# Designing a nanobody against archease: a review of the trials

The target is protein archease.

Target sequence: MKFKFIEHTADVGVEAYGKNIEETFANVALGLFEIMSNTKKIKDTKMYKIKIKSENIESLLYDFLEKFLIIHDIENAVFTRVDVKKITEKDGFVLEAIAFGEEFNPKKHESRSGVKAVTYMNMSIKKENNKYRINVILDI

Starting nanobody: QVQLVESGGGLVQPGGRLRLSCAASGFTFSVFNMQWYRQSPGTERELVAAIIDDGDLTDYGDSVKGRFTISRDNAKTTVYLEMNSLKPEDTATYYCSANHEGVNYWGRGTQVTVSS

Computed backbone of the complex, before any changes:
Amino acid sequence: MKFKFIEHTADVGVEAYGKNIEETFANVALGLFEIMSNTKKIKDTKMYKIKIKSENIESLLYDFLEKFLIIHDIENAVFTRVDVKKITEKDGFVLEAIAFGEEFNPKKHESRSGVKAVTYMNMSIKKENNKYRINVILDI
Amino acid sequence: QVQLVESGGGLVQPGGRLRLSCAASGFTFSVFNMQWYRQSPGTERELVAAIIDDGDLTDYGDSVKGRFTISRDNAKTTVYLEMNSLKPEDTATYYCSANHEGVNYWGRGTQVTVSS
């Protein structure tokens, strides 16, 4: 299981899993993409380079997810997948990823709730039994 | 005038190899991410490989991982696709694509046919 939705009043929480931190970040983002639109109806005809530098792992997650909101707002983009290539700790944290999607088309794509903001509320990034788990609350 | 010109396609036997080239002109190549897509008749276009502007990161479609390699030479404004262990299902028109901050360019494509 890559992620699941949990009940939260007036917001949505995403819980995501992975065998390493890169995969877990990707699976959190996949949850975000699904809130925006049905990812199964989105083609991978546009590529988006993602490079984020942040002070700590929590701000890295925040900035990573926020980047998709920014691209969505600027380019009218919806996303189908992302491959987080590496997260490195060097004077803070650097994340490098490649995401795919296309411009939103109301004749093709489902219109869903927008995501207004990523929040730090109850954000957690944990490693348990050699697996990672991330929880984040999104303001919709 | 922006151009993306693919070459290197052709007919090859299963298990063979080909190298595609995409020569770019008319834009600042070094800031664009580059991709290869392919399309067979009656199917949707699919991603084959992608490489970011400085070449440090690549990504591949699941069906070509381990067999195909994307690379770029920014000095020659050219992106390459090395195709090894070719299969009949790799038969398609291969398109070069470039993108930067919402701008996208596409080439006309080059045909690859894998048949015994």
């Amino acid at each position: 299981m890559k992620f699941k939705f949990i009940e939260h009043t007036a917001d949505v929480g995403v819980e995501a899993y992975g065998k390493n931190i890169e995969e877990t970040f990707a699976n959190v983002a996949l949850g975000l993409f699904e809130i925006m639109s049905n990812t199964k109806k989105i083609k991978d005809t546009k590529m988006y380079k993602i490079k984020i530098k942040s002070e700590n792992i929590e701000s890295l997650l925040y900035d990573f997810l926020e980047k998709f909101l920014i691209i969505h707002d600027i380019e009218n983009a919806v996303f189908t997948r992302v491959d987080v290539k590496k997260i490195t700790e060097k004077d803070g944290f650097v994340l490098e990823a490649i995401a795919f999607g296309e411009e939103f088309n109301p004749k093709k794509h489902e219109s869903r709730s927008g995501v207004k903001a990523v929040t730090y509320m109850n954000m957690s990034i944990k490693k348990e039994n050699n697996k990672y788990r991330i929880n984040v609350i999104l303001d919709i | 005038q922006v151009q993306l010109v693919e070459s290197g396609g052709g007919l090859v036997q299963p298990g063979g190899r080909l190298r595609l080239s995409c020569a770019a002109s008319g834009f600042t190549f070094s800031v664009f991410n580059m991709q290869w897509y392919r399309q067979s008749p009656g199917t949707e276009r699919e991603l084959v490989a992608a490489i970011i502007d400085d070449g440090d990161l690549t990504d591949y479609g699941d069906s070509v991982k381990g067999r195909f390699t994307i690379s770029r030479d920014n000095a020659k404004t050219t992106v390459y696709l090395e195709m090894n262990s070719l299969k009949p299902e790799d038969t398609a028109t291969y398109y070069c694509s470039a993108n930067h901050e919402g701008v996208n360019y596409w080439g006309r494509g080059t045909q690859v046919t894998v048949s015994s």

Residues are numbered sequentially along each chain as shown. Nothing here was tested at the bench: the structures and every effect on binding are a model's predictions.

## 1. Positions 35, 52 and 104

The starting design was the baseline. Three mutations were made together: Q to S at position 35 in CDR1, I to E at position 52 in CDR2, and N to V at position 104 in CDR3. In the baseline, Q35 lay against the target's M47, I52 sat over K49 and I98 on neighboring strands, and N104 made only slight contact with K46.

Predicted affinity decreased, so the baseline stayed. The model could not place the variant reliably, which leaves no new contacts to read. One plausible factor is that E52 put a charge beside nonpolar I98, though the three mutations cannot be separated.

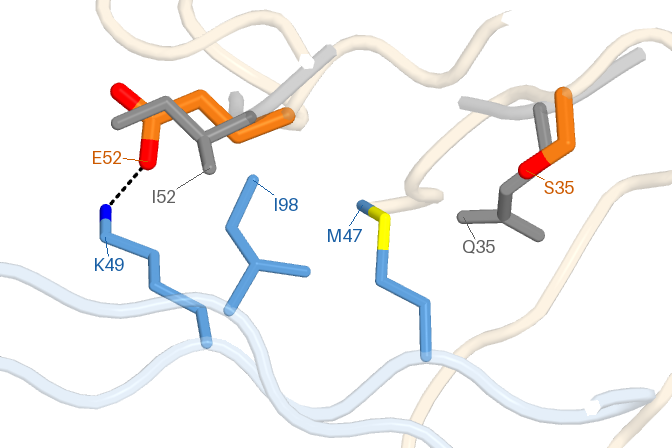
Q to S at position 35 and I to E at position 52, with the old side chains in gray, the new ones in orange and target residues M47, K49 and I98 in blue. Here and below, any dashes link polar atoms that lie close in one sampled model; the text goes by what most predictions agree on, which may be fewer bonds.

## 2. Positions 52, 99 and 102

This trial combined I to R at position 52, N to F at position 99 and G to H at position 102. I52 still covered K49 and I98. In CDR3, the side chain of N99 hydrogen-bonded to the backbone of M47, while G102 lay at the edge of K46 and E75.

The combination was predicted to be deleterious, and the baseline was kept. Again there was no trustworthy pose. R52 would have brought a positive charge toward K49, also positive, which may have contributed.

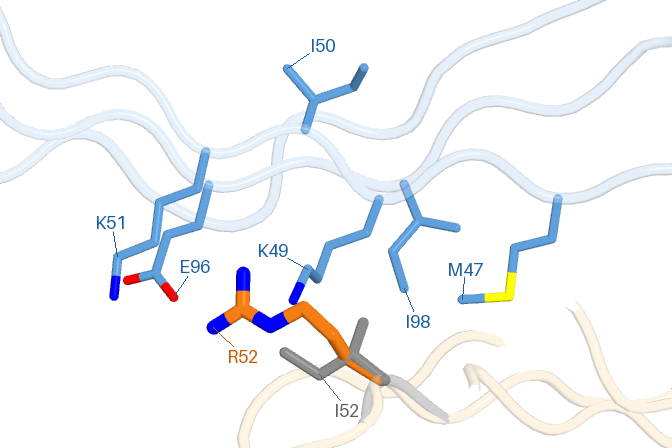
I to R at position 52, laid onto the earlier design's pose, near target residues M47, K49, I50, K51, E96 and I98.

## 3. Positions 51 and 58

Two CDR2 residues changed: I to Y at position 51 and T to S at position 58. I51 only grazed M47. T58 hydrogen-bonded to K85 through its own backbone, not its side chain.

Predicted affinity was lower, and the baseline did not change. The new interface could not be modelled with confidence. S58 need not have cost the backbone bond, so the much larger Y51 may have been the harder change to accommodate, but the trial does not isolate it.

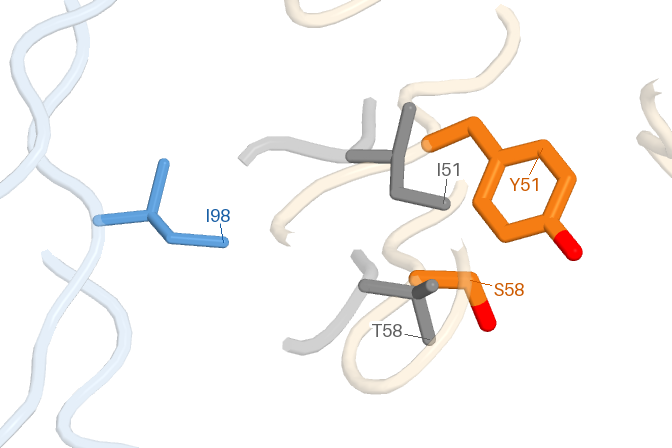
I to Y at position 51 and T to S at position 58, with target residue I98.

## 4. Positions 57 and 104

Here L became M at position 57 in CDR2, and N became Q at position 104 in CDR3. L57 lay against K85 and E96 of the target, and N104 had its slight contact with K46.

Predicted affinity increased, and this design became the baseline. M57 kept K85 and E96 and also reached A97 and I98. The side chain of Q104 hydrogen-bonded to the backbone of T45. One less welcome change was that D56 came close to E96, which carries the same charge. The longer side chains probably helped by reaching more of the target, though their separate shares are unknown.

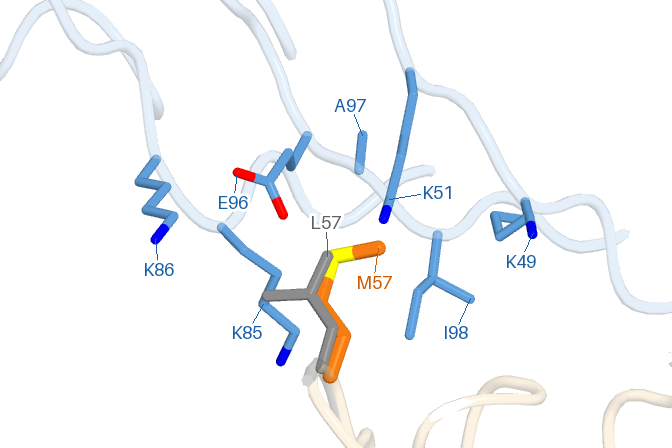
L to M at position 57, with target residues K49, K51, K85, K86, E96, A97 and I98.

## 5. Positions 52 and 99

The mutations were I to D at position 52 and N to F at position 99. In the new baseline I52 touched M47 as well as K49 and I98, and the side chain of N99 still held the backbone of M47.

The pair was predicted to be deleterious, and the baseline stood. This time the pose was readable. D52 formed a salt bridge with K49 but lost M47 and I98. F99 spread over K46, M47 and Y48 but gave up the hydrogen bond. Elsewhere, D54 gained a salt bridge with K49, M57 reached K49, and the backbone of G102 bonded to E75. These gains evidently did not compensate in the model; the nonpolar contacts lost at position 52 may be part of the reason.

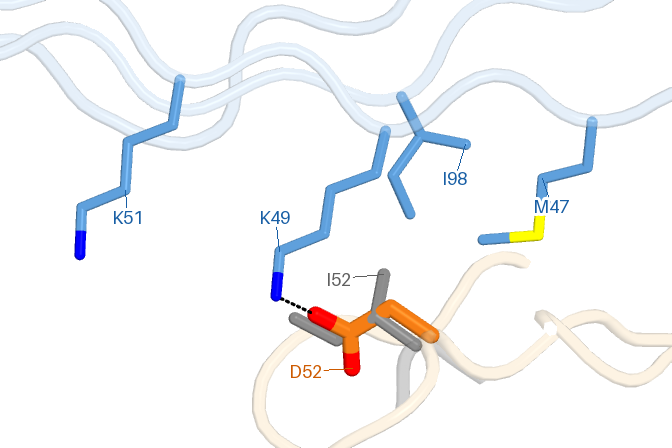
I to D at position 52, with target residues M47, K49, K51 and I98.

## 6. Positions 51 and 52

Two neighboring isoleucines were replaced: I to M at position 51 and I to L at position 52. I51 made slight contact with M47, while I52 covered M47, K49 and I98.

Predicted affinity was much lower, and the baseline was retained. No reliable pose emerged. Both replacements are nonpolar and similar in size to isoleucine, so simple chemistry does not explain so large a drop.

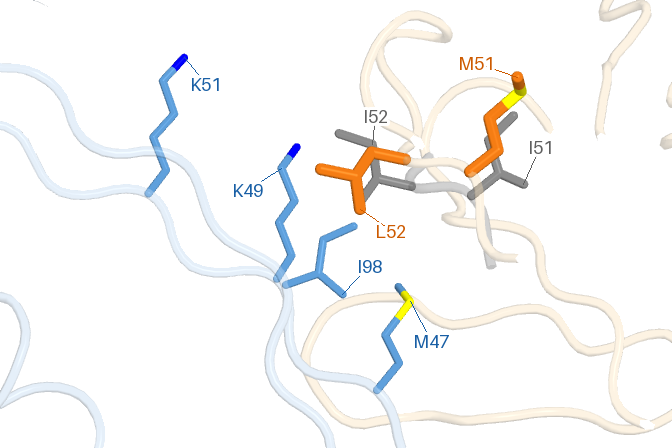
I to M at position 51 and I to L at position 52, with target residues M47, K49, K51 and I98.

## 7. Positions 35 and 102

Q became W at position 35, and G became K at position 102. Q35 rested on M47; G102 made marginal contact with K46 and E75.

Predicted affinity decreased, leaving the baseline in place. W35 covered D44, T45, K46, M47 and F100, and K102 formed a salt bridge with E103. D54 and M57 both picked up K49, and the backbone of E101 bonded to K46. Against that, A50 lost F100 and N99 lost its hydrogen bond to the backbone of M47. The bulk of W35 may have disturbed these neighbors, so that a larger contact area came at a price.

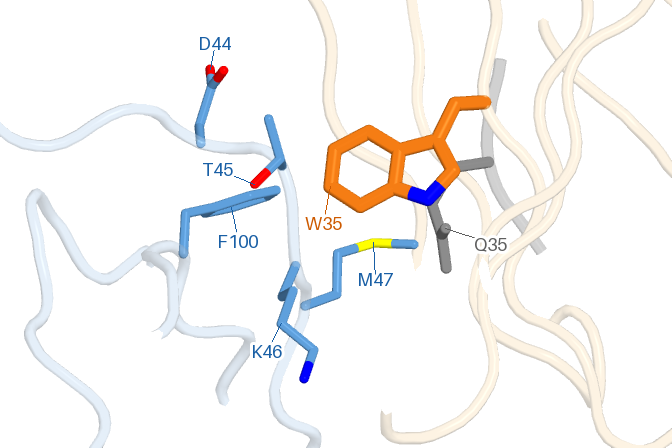
Q to W at position 35, with target residues D44, T45, K46, M47 and F100.

## 8. Positions 52, 102 and 103

Three mutations were combined: I to T at position 52, G to H at position 102 and V to S at position 103. I52 touched M47, K49 and I98, G102 only brushed K46 and E75, and V103 had no steady contact with the target.

Predicted affinity was much higher, and the variant became the baseline. T52 kept all three of the isoleucine's neighbors. H102 lay against E75, and S103 made slight contact with K46. In addition, the side chain of N33 hydrogen-bonded to the backbone of M47, D54 formed a salt bridge with K49, and M57 reached K49. The added polar and charged contacts may account for the gain, but no single mutation can claim it.

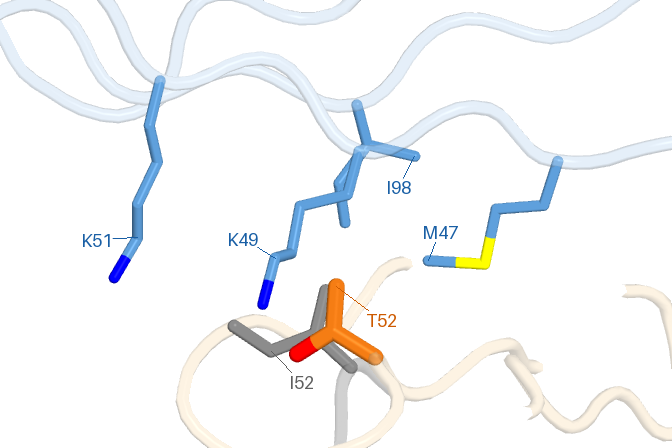
I to T at position 52, with target residues M47, K49, K51 and I98.

## 9. Positions 33, 52 and 103

The mutations were N to Y at position 33 in CDR1, T to N at position 52 and S to K at position 103. N33 lay against M47 and bonded to its backbone, T52 touched M47, K49 and I98, and S103 sat lightly by K46.

The combination was predicted to be strongly deleterious, and the baseline held. The model gave no dependable pose. K103 would have placed a positive charge near K46, a possible source of repulsion, but the other two mutations may matter as much.

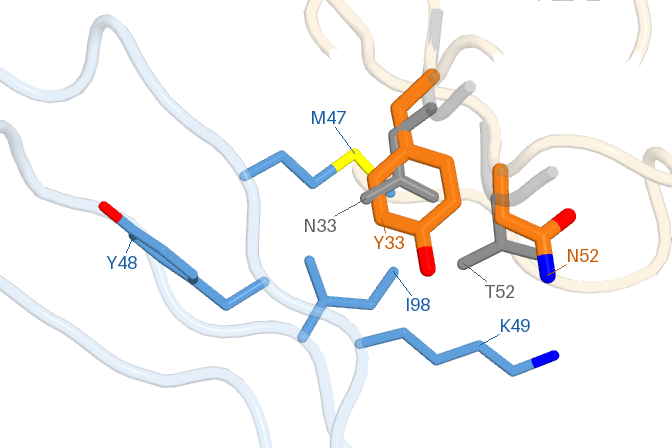
N to Y at position 33 and T to N at position 52, with target residues M47, Y48, K49 and I98.

## 10. Positions 57, 102 and 103

M became L at position 57, H became G at position 102 and S became V at position 103. M57 now spanned K49, K51, K85, E96, A97 and I98. H102 lay against E75, and S103 touched K46 slightly.

Predicted affinity was lower, so the baseline was unchanged. L57 kept only K85, E96 and I98. The backbone of G102 bonded to K46, and V103 had no steady contact. Three other interactions disappeared: N33's bond to the backbone of M47, D56's salt bridge with K51 and N99's contact with K46. The shorter reach of leucine may explain part of the loss.

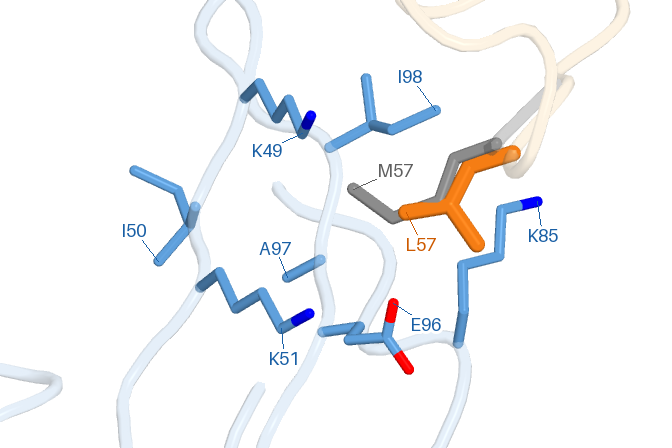
M to L at position 57, with target residues K49, I50, K51, K85, E96, A97 and I98.

## 11. Positions 33 and 35

Both mutations introduced aspartate in CDR1: N to D at position 33 and Q to D at position 35. N33 touched M47 and bonded to its backbone; Q35 touched M47 too.

Predicted affinity was much lower, and the baseline remained. No confident structure was available. Two negative charges beside nonpolar M47 are a likely problem, although the trial does not show which mattered more.

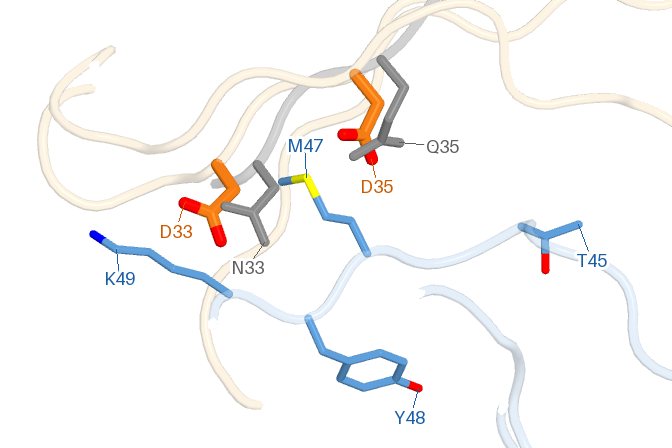
N to D at position 33 and Q to D at position 35, with target residues T45, M47, Y48 and K49.

## 12. Positions 33 and 50

N became F at position 33, and A became G at position 50 in CDR2. N33 had its contact with M47 and its bond to the M47 backbone, while A50 lay against M47 and F100.

The pair was predicted to be beneficial, and it became the baseline. F33 covered M47, Y48 and K49, at the cost of asparagine's hydrogen bond. G50 kept only a light touch on M47. D56 also gained a salt bridge with K49. The broad aromatic side chain of F33 may have repaid the lost bond, but the effect of G50 was not separated from it.

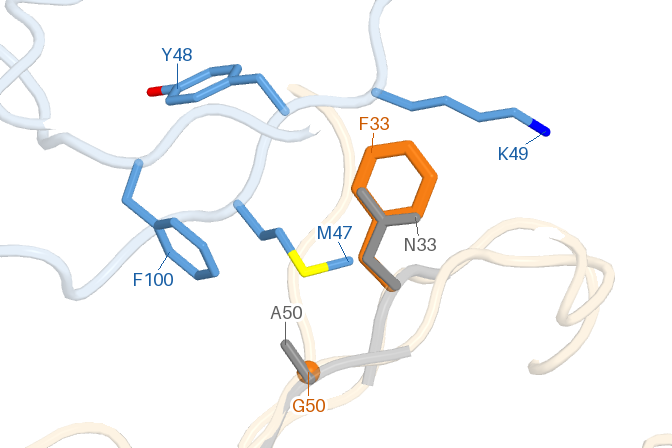
N to F at position 33 and A to G at position 50, with target residues M47, Y48, K49 and F100.

## 13. Positions 59 and 99

D became K at position 59 in CDR2, and N became Q at position 99. D59 formed salt bridges with R81 and K85 and touched I98 and F100, despite lying near like-charged D83. N99 touched K46 and bonded through its side chain to the backbone of M47.

Predicted affinity fell sharply, and the baseline was kept. K59 paired with D83 but now sat near like-charged R81. Q99 kept the hydrogen bond and touched K46 and M47. D56 moved close to E96, T52 lost I98, and W106 lost T45. Reversing the charge at position 59 is the likeliest cause, since Q99 preserved its predecessor's contacts.

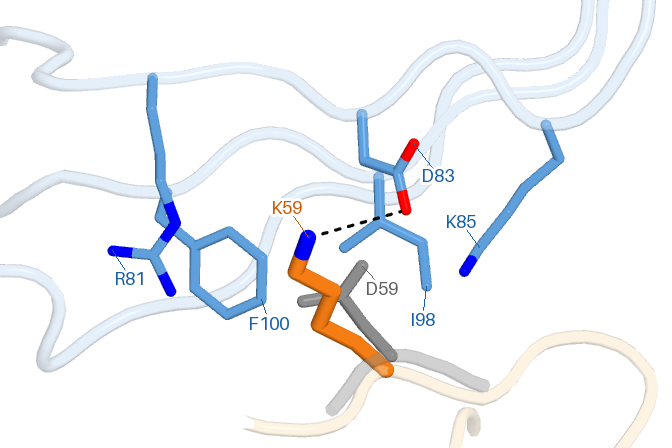
D to K at position 59, with target residues R81, D83, K85, I98 and F100.

## 14. Positions 52 and 53

The mutations were T to R at position 52 and D to N at position 53. T52 touched K49 and I98, and D53 formed a salt bridge with K49.

This pair was predicted to be strongly deleterious, and the baseline did not move. The pose was too uncertain to interpret. Both mutations made the binder less suited to positive K49, one by adding a positive charge and the other by removing a negative one, which may explain the drop.

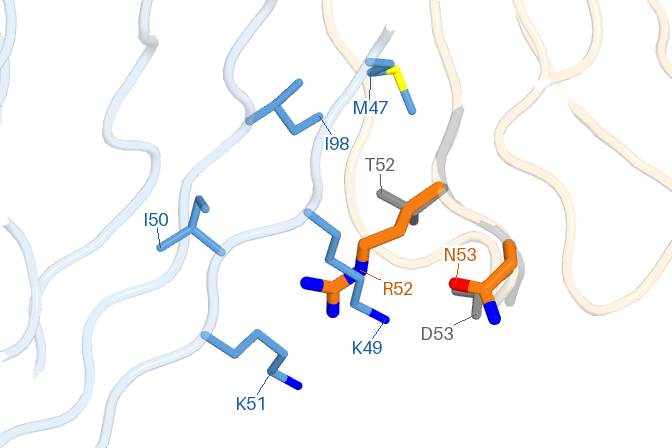
T to R at position 52 and D to N at position 53, laid onto the earlier design's pose, with target residues M47, K49, I50, K51 and I98.

## 15. Positions 56, 99 and 103

D became S at position 56, N became D at position 99 and S became P at position 103. D56 formed salt bridges with K49 and K51, N99 touched K46 and bonded to the backbone of M47, and S103 brushed K46.

Predicted affinity was much lower, and the baseline stayed. S56 made only slight contact with K49. D99 gained a salt bridge with K46 and kept the backbone bond, while P103 touched nothing steadily. H102 lost E75, Q104 lost K46 and W106 lost T45. Losing the charge at position 56 probably hurt, but the mixture leaves its share open.

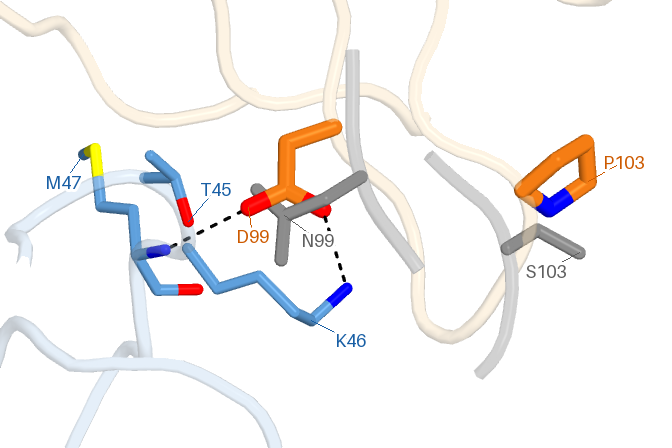
N to D at position 99 and S to P at position 103, with target residues T45, K46 and M47.

## The best design

The overall best was the design from trial 12. Its predicted affinity was much higher than that of the starting nanobody, and its modelled interface was confident.

Final nanobody: QVQLVESGGGLVQPGGRLRLSCAASGFTFSVFFMQWYRQSPGTERELVAGITDDGDMTDYGDSVKGRFTISRDNAKTTVYLEMNSLKPEDTATYYCSANHEHSQYWGRGTQVTVSS

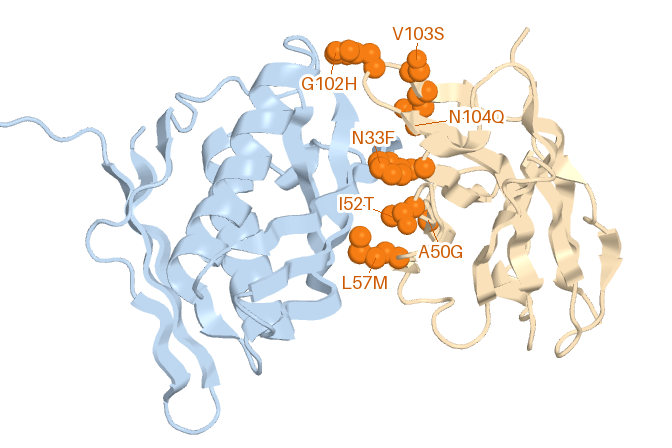
The whole final complex, with the target in pale blue, the binder in pale orange and the side chains that differ from the start as orange spheres.

## What this target wants from a binder

The predictions favor negative charge in CDR2, facing the target's basic patch. D53, D54 and D56 met K49, with D56 also reaching K51, and D59 met R81 and K85. Trials that removed or reversed the charge at 53, 56 or 59 did much worse, always alongside other mutations. D54 was never varied.

Position 52 favored small, uncharged T beside K49 and I98. E, D, R, L and N there all appeared in losing combinations, so a salt bridge with K49 was not enough at this position. Position 57 favored long, flexible, nonpolar M over L, with the same caution about combined mutations.

Around M47, the predictions favored aromatic F at 33, tested only with G50, and Q at 35. Y and D at 33, and S, W and D at 35, came in losing sets. In CDR3, N99 served well by bonding through its side chain to the M47 backbone. Q and D kept that bond, yet their combinations still lost. Q104 suited the T45 backbone, and H102 lay against E75, though its own value was not isolated.

What to avoid, on these predictions, is positive charge facing K49 or R81, aspartate beside M47, and large side chains adopted for contact area alone. I51 is best left as it is, since both trials that changed it lost. The framework contacts of Y37, E44, L47 and W106 were never tested by mutation, so their importance remains open.